# Substitutions in a minibinder against a Pontibacter DUF4142 protein

The target is a DUF4142 domain-containing protein from Pontibacter.

Target sequence: MKQMRIKRWNILLLLVPFIFFTACDDDEDVDVDVMTPTAFIQEAAAIDTFEIVTANLALQNSTQAEVQEFAQLMLQEHTATRAQLRTMARERNISLQMNMTQERERIRTRLQSQTGTPFDKDYANVQVEAHEDAIQFYERARDRLQDQDLKTLADQILLRLRDHLREAQQLKDFTDQL

Starting binder sequence: QDEIRRLLDFLLTDEGKRQFFSAMMDILAEFIGDNYDEEDDEDLELLADSAWNLAVFDLKKALRQ

Co-folded model of the target and the binder:
């Protein structure tokens, strides 16, 4: 009996375990990081806090009607969604935090120091970027939340954020020409 | 028109803003009622400041019409 028959059979056995290991790697293919209610509510409320704070600055520091009307819309919409998030947080014994990230604090401080056209241009750019980031967060939240009431709320807010981004892009086009 | 302008002028003073803020904080705390927590104060302060800015915006808009 030649060893070549055994070697050919051993090569086939080595391939079978490799295929089986690849098929059993479903845990890596299940790349759904579950977003907790706490993680969603706290970040969603922090987004709303940032939008409320910067909209208040715009109403105070801008004399441009288009900027003030956009800021009024941001203030109304994000105040409403933040109130819904507070209700959801209380139902779940989640504490809302008022703190902003260091990046958001730097943006707020920068905006606060500006008036007139420099403010208007910077505010519009901030609004485009913040709403792009918020949309990405809410798309991930919709996919990763398991809490059905929070998924429904995330869907509703996501529609409004897409409208807000269109308005922010129009505001940026306006302020780019100042 | 004159009444709107007088209200706007008052709200833009430091005293007018303080009176509005105090009244709004009392209203908001009353709405929350038994669920009110002192940790909510910063949140309610943000809402009260927002309400003042919206009131000023709305009064200014009314004067342009």
């Amino acid at each position: 009996m030649k060893q070549m028959r055994i070697k050919r059979w051993n090569i086939l056995l080595l391939l079978v375990p490799f295929i089986f290991f690849t098929a059993c790697d479903d845990d890596e293919d299940v790349d759904v990081d579950v977003m907790t209610p706490t993680a969603f509510i706290q970040e969603a409320a922090a987004i709303d806090t940032f939008e409320i704070v910067t909209a208040n600055l715009a109403l105070q520091n801008s004399t441009q009607a288009e900027v003030q009307e956009f800021a009024q819309l941001m203030l109304q919409e994000h105040t409403a969604t933040r109130a819904q998030l507070r209700t959801m947080a209380r139902e779940r014994n989640i504490s809302l935090q008022m703190n902003m990230t260091q990046e958001r604090e730097r943006i707020r401080t920068r905006l606060q120091s500006q008036t007139g056209t420099p403010f208007d241009k910077d505010y519009a750019n901030v609004q485009v970027e913040a709403h792009e980031d918020a949309i990405q967060f809410y798309e991930r939240a919709r996919d990763r939340l398991q809490d059905q009431d929070l998924k429904t709320l995330a869907d509703q807010i996501l529609l409004r954020l897409r409208d807000h981004l269109r308005e922010a892009q129009q505001l940026k086009d306006f302020t780019d020409q100042l | 028109q004159d009444e709107i302008r007088r209200l706007l002028d008052f709200l833009l003073t430091d005293e007018g803003k303080r009176q509005f803020f105090s009244a709004m904080m009392d209203i908001l705390a009353e709405f929350i009622g038994d669920n009110y927590d002192e940790e909510d104060d910063e949140d309610l302060e943000l809402l009260a400041d927002s309400a003042w800015n919206l009131a000023v915006f709305d009064l200014k808009k009314a004067l342009r019409q």

All structures and binding outcomes here are computed predictions, and none has been tested by experiment.

## I32L, E42Q and L47A

In the starting binder, the first baseline, E42 rests on target M98, L47 grazes target T79, and I32 has no stable contact. In a word, the predicted effect is neutral, so the baseline stays. Q42 still meets M98, suggesting that this contact needs no negative charge, while L32 and A47 engage nothing steadily.

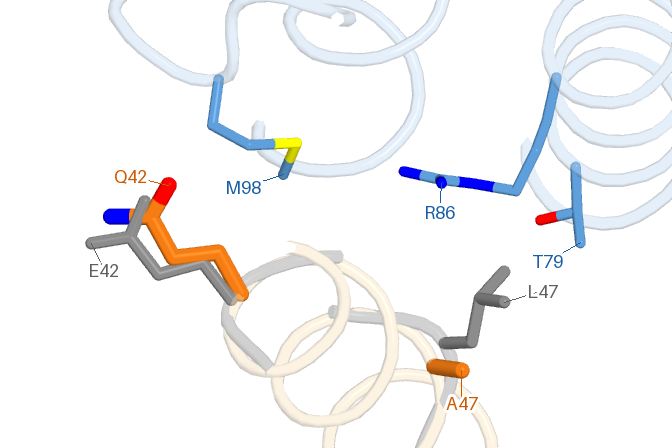
E42Q and L47A with target T79, R86 and M98, showing old side chains in gray, new ones in orange and target residues in blue. Dashes in these pictures mark polar contacts in a single prediction; the text counts only contacts that most of the models share.

## D43E

Binder D43, on helix 3, forms salt bridges with target R82 and R86. The D43E form is predicted to grip the target more tightly and becomes the baseline. E43 keeps both bridges and adds packing against target M98, probably through its extra methylene, although binder N53 stops packing against target N56.

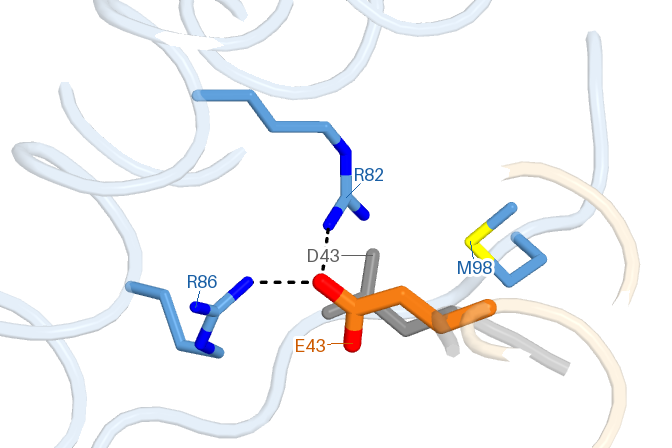
D43E with target R82, R86 and M98.

## E42H and S50N

Binder E42 lies against target M98, while S50 hydrogen-bonds to target N56 and contacts L75. Versus the baseline, this variant binds far worse in prediction and is discarded. It cannot be placed reliably on the target. Asparagine may crowd the site that serine fits, but neither substitution is tested alone.

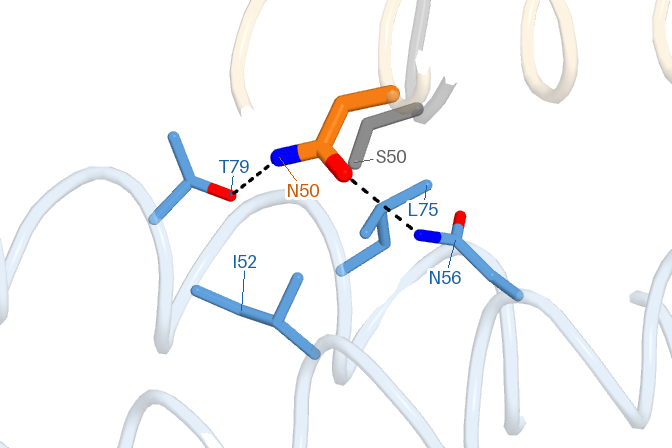
S50N with target I52, N56, L75 and T79.

## S50G and F57Y

Binder S50 meets target N56 and L75, and F57 lies across target L59, Q68, E69 and Q72. Modelled binding is essentially unaffected, and neither substitution is kept. Y57 retains the ring's partners, but G50 makes only faint contact. Elsewhere, binder D49 hydrogen-bonds to target N56 and binder L54 reaches target Q76, perhaps compensating, while binder K61 loses its salt bridge to target E69.

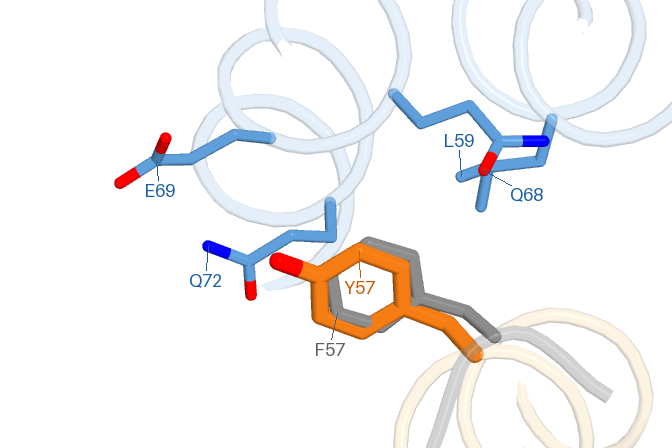
F57Y with target L59, Q68, E69 and Q72.

## D49Q and F57K

Binder D49 brushes target N56 and Q60, and F57 covers the patch around target L59. Swapping in this pair leaves a much weaker predicted binder, which is dropped. The binder sits differently, with Q49 disengaged and K57 bridging to target E69. That charge pair seems a poor replacement for aromatic packing, though D49Q may contribute.

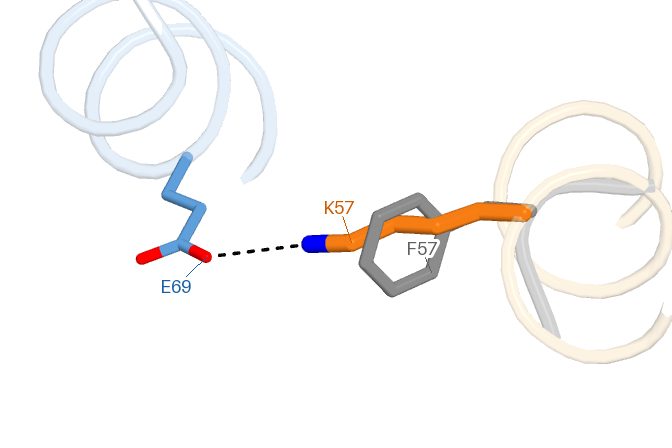
F57K with target E69.

## D26E

Binder D26, on helix 2, makes no lasting target contact. The computed verdict is neutral, and the baseline stands. E26 also finds no steady partner, which probably explains why its extra length matters little.

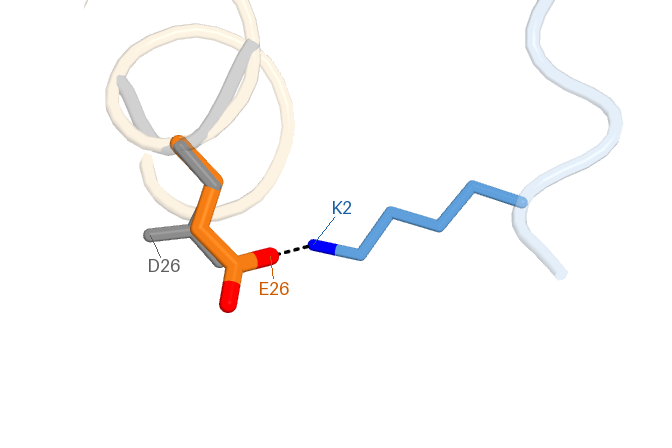
D26E with target K2.

## E39S, D49E and F57Y

On binder helix 3, E39 has no stable partner, D49 skims target N56 and Q60, and F57 covers the target's L59 patch. This form is expected to hold the target more tightly, and all three substitutions enter the baseline.

E49 packs against target N56 and hydrogen-bonds to Q60, Y57 keeps the ring contacts, and S39 stays free. Binder L54 again gains target Q76, and binder K61 loses target E69. The longer reach of E49 is a plausible cause, but it is not isolated.

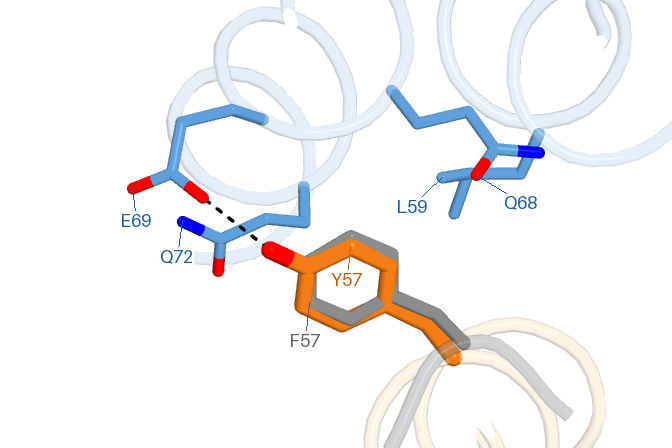
F57Y against target L59, Q68, E69 and Q72.

## F31E and I32W

On binder helix 2, F31 has no persistent target contact and I32 just reaches target R86. Against the baseline, the pair is predicted to bind better and is carried forward. W32 packs against R86 and binder loop residue N35 against target R90, while E31 remains unengaged. The broad indole may suit arginine's long, flat-ended side chain, although a role for F31E cannot be excluded.

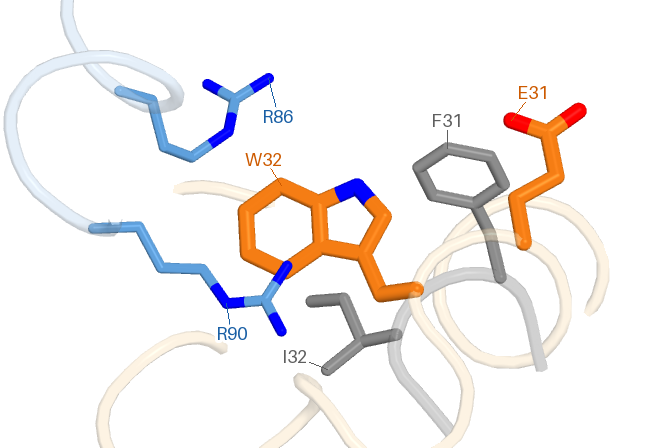
I32W and F31E with target R86 and R90.

## E43R

Binder E43 pairs with target R82 and R86 and touches M98. Predicted binding is sharply diminished by the substitution, so E43 stays. No dependable bound arrangement emerges, probably because the new arginine is repelled by the two target arginines that glutamate attracts.

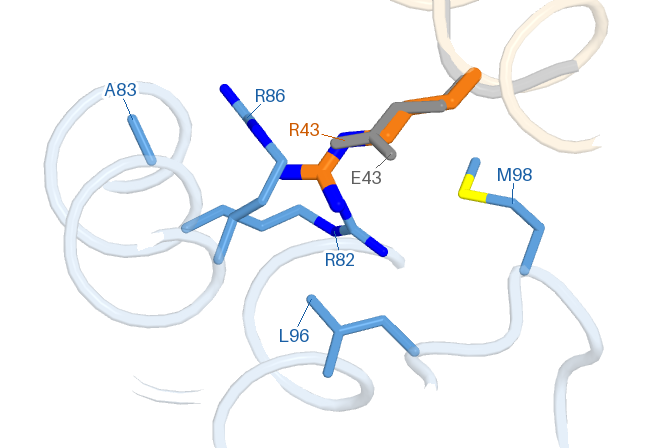
E43R with target R82, R86 and M98.

## K17R, F21T and E42K

Binder K17 grazes target Q60, F21 has no steady partner, and E42 rests on target M98. Introducing all three leaves a roughly equal predicted binder, and the baseline is retained. Their contacts are unchanged, though binder E49 loses its packing with target N56. Position 42 apparently meets M98 through its aliphatic stem, whatever its charge.

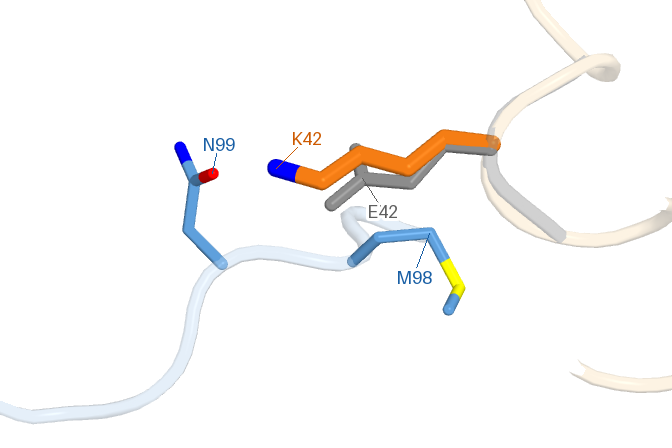
E42K with target M98 and N99.

## W32I, N35L and Y57F

Binder W32 contacts target R86, N35 contacts target R90, and Y57 covers the target's L59 patch. The prediction, in short, is worse, and the variant is set aside. I32 and L35 only brush the arginines, whereas F57 keeps the ring contacts and binder K61 regains its bridge to target E69. Looser packing on the arginines is the likely cost, though the substitutions are not separated.

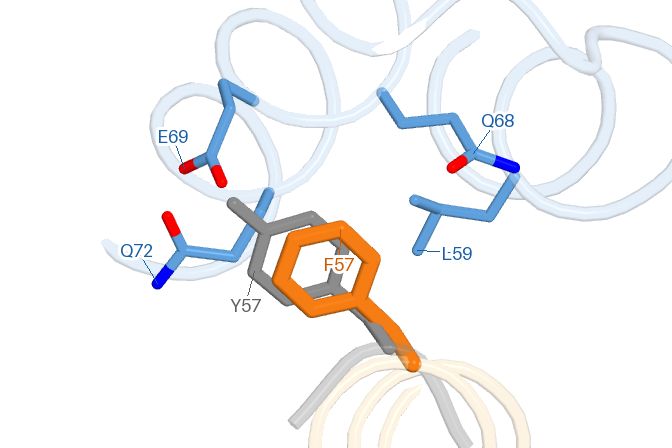
Y57F with target L59, Q68, E69 and Q72.

## E43D

Binder E43 bridges target R82 and R86 and lies against M98. The aspartate form has a looser modelled grip and is not adopted. D43 keeps R82 and M98 but loses R86, and binder E49 no longer packs against target N56. Aspartate reaches both arginines in the starting design, yet glutamate is favored in both settings, suggesting that its length fits the site more comfortably.

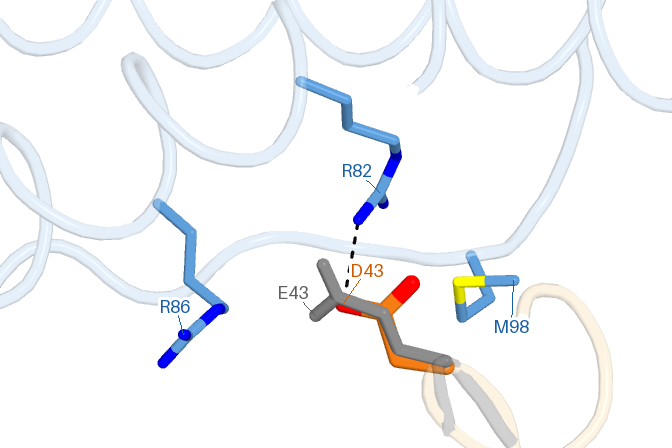
E43D with target R82, R86 and M98.

## E49D, Y57V and R64E

Binder E49 engages target N56 and Q60, Y57 spans the target's L59 patch, and R64 skims target Q68. Relative to the baseline, predicted binding is far worse, and the variant is rejected. V57 retains only L59, D49 loses the Q60 hydrogen bond, and E64 has no stable partner. Binder L54 also loses target Q76. The shorter side chains at 49 and 57 probably leave this surface poorly covered.

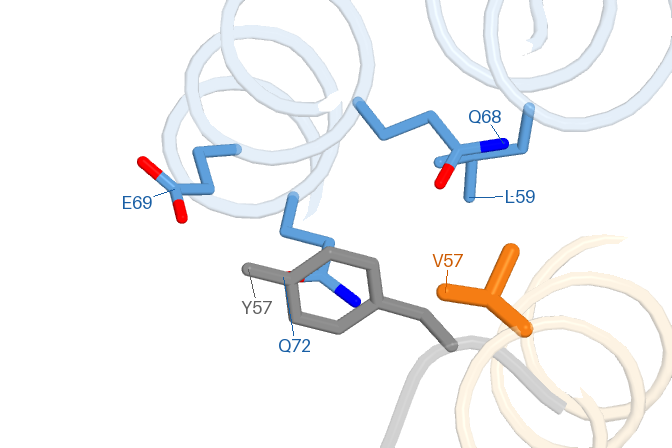
Y57V with target L59, Q68, E69 and Q72.

## E43D and L46W

Binder E43 pairs with target R82 and R86, and L46 nestles among target I52, V53 and M98. Computed binding is greatly reduced, so the baseline holds. D43 loses R86, and W46 trades target V53 for T49.

The binder shifts, gaining bonds from its N35 and D40 to target R90 but losing packing from its E49 and N53 to target N56, L59 and Q60. Because E43D alone costs less, tryptophan is probably too bulky here.

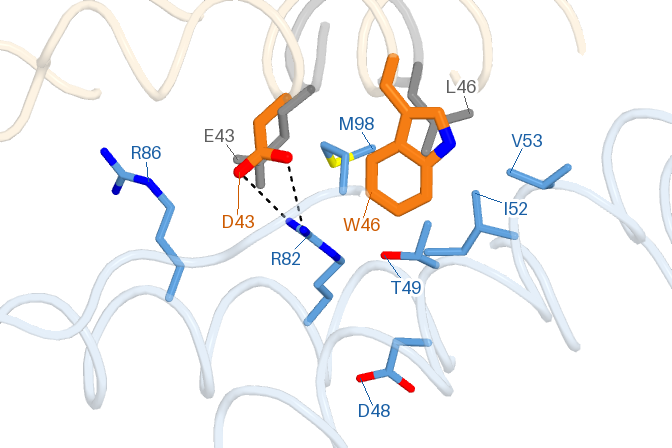
L46W and E43D with target T49, I52, V53, R82, R86 and M98.

## L46I and E49R

Binder L46 contacts target I52, V53 and M98, while E49 engages target N56 and Q60. Making both substitutions yields a weaker predicted binder, and neither is kept. In a shifted pose, I46 holds only M98, R49 makes glancing contact, and binder N53 loses its packing with target Q60. Isoleucine's branching may fit poorly, or arginine may fail to replace glutamate's hydrogen bond.

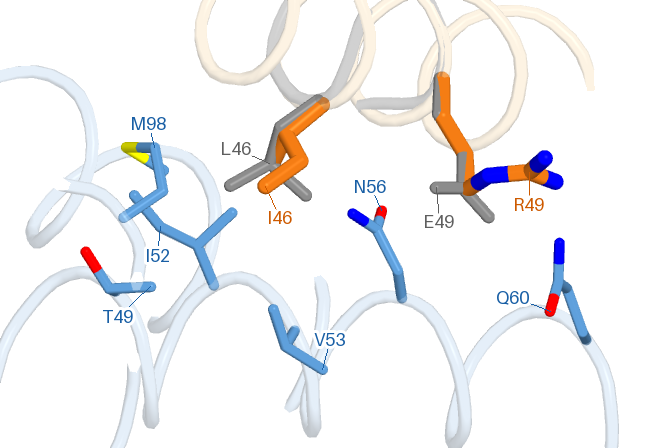
L46I and E49R with target I52, V53, N56, Q60 and M98.

## R18E and D26E

Binder R18 and D26, both on helix 2, lack stable target contacts. Neutral sums up the prediction, and the baseline is unchanged. Neither glutamate engages the target, which likely explains why even a charge reversal is tolerated.

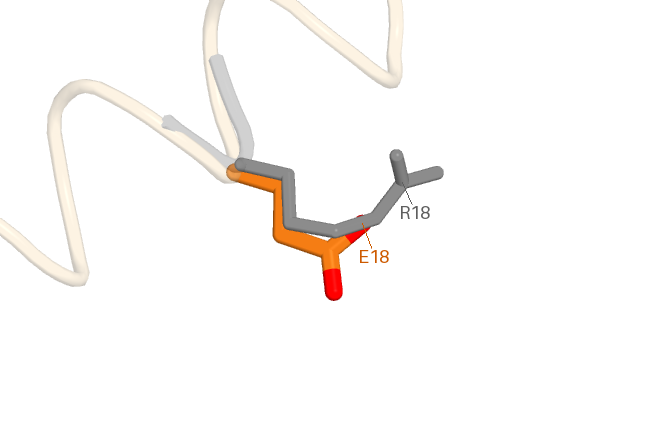
R18E, with no target residue near enough to draw.

## I27R

Binder I27, also on helix 2, has no consistent target partner. The I27R form is predicted to grip about as tightly and is not carried forward. R27 likewise makes no lasting contact, so this position appears to lie outside the interface.

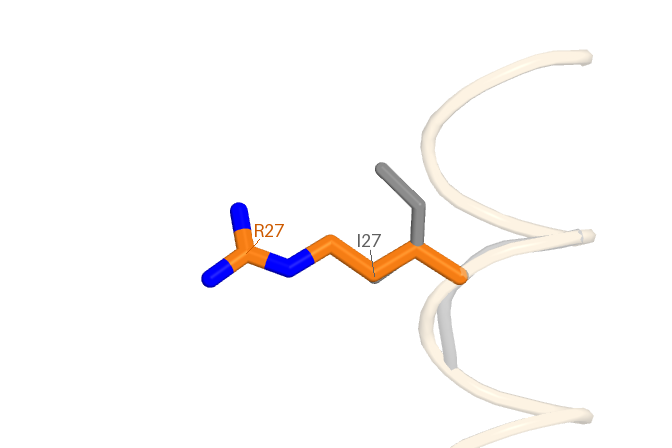
I27R, with no target residue within drawing range.

## The resulting design and the target's preferences

The best design combines F31E, I32W, E39S, D43E, D49E and F57Y. It is predicted to bind far better than the start, with a confidently modelled interface.

Final binder sequence: QDEIRRLLDFLLTDEGKRQFFSAMMDILAEEWGDNYDESDDEELELLAESAWNLAVYDLKKALRQ

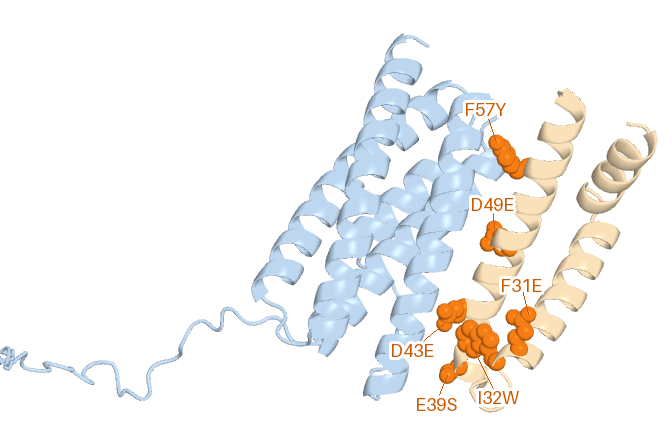
The final complex, with the target pale blue, the binder pale orange and side chains that differ from the start as orange spheres.

The predictions favor an interface carried by binder helix 3. Glutamate at 43, facing target R82 and R86, is the best-supported choice. Combined substitutions point to leucine at 46 for the hydrophobic patch of target I52, V53 and M98, glutamate at 49 for target N56 and Q60, and an aromatic ring at 57 across target L59, Q68, E69 and Q72. Binder S50 and N53 supply hydrogen bonds to target N56, and binder L54 adds packing around target L75. Outside this helix, binder W32 and N35 cover target R86 and R90.

The predictions disfavor arginine or aspartate at 43 and, less directly, tryptophan or isoleucine at 46, asparagine at 50, and lysine or valine at 57. Position 42 accepts glutamine or lysine, and the changes tried at 17, 18, 21, 26 and 27 offer no predicted gain.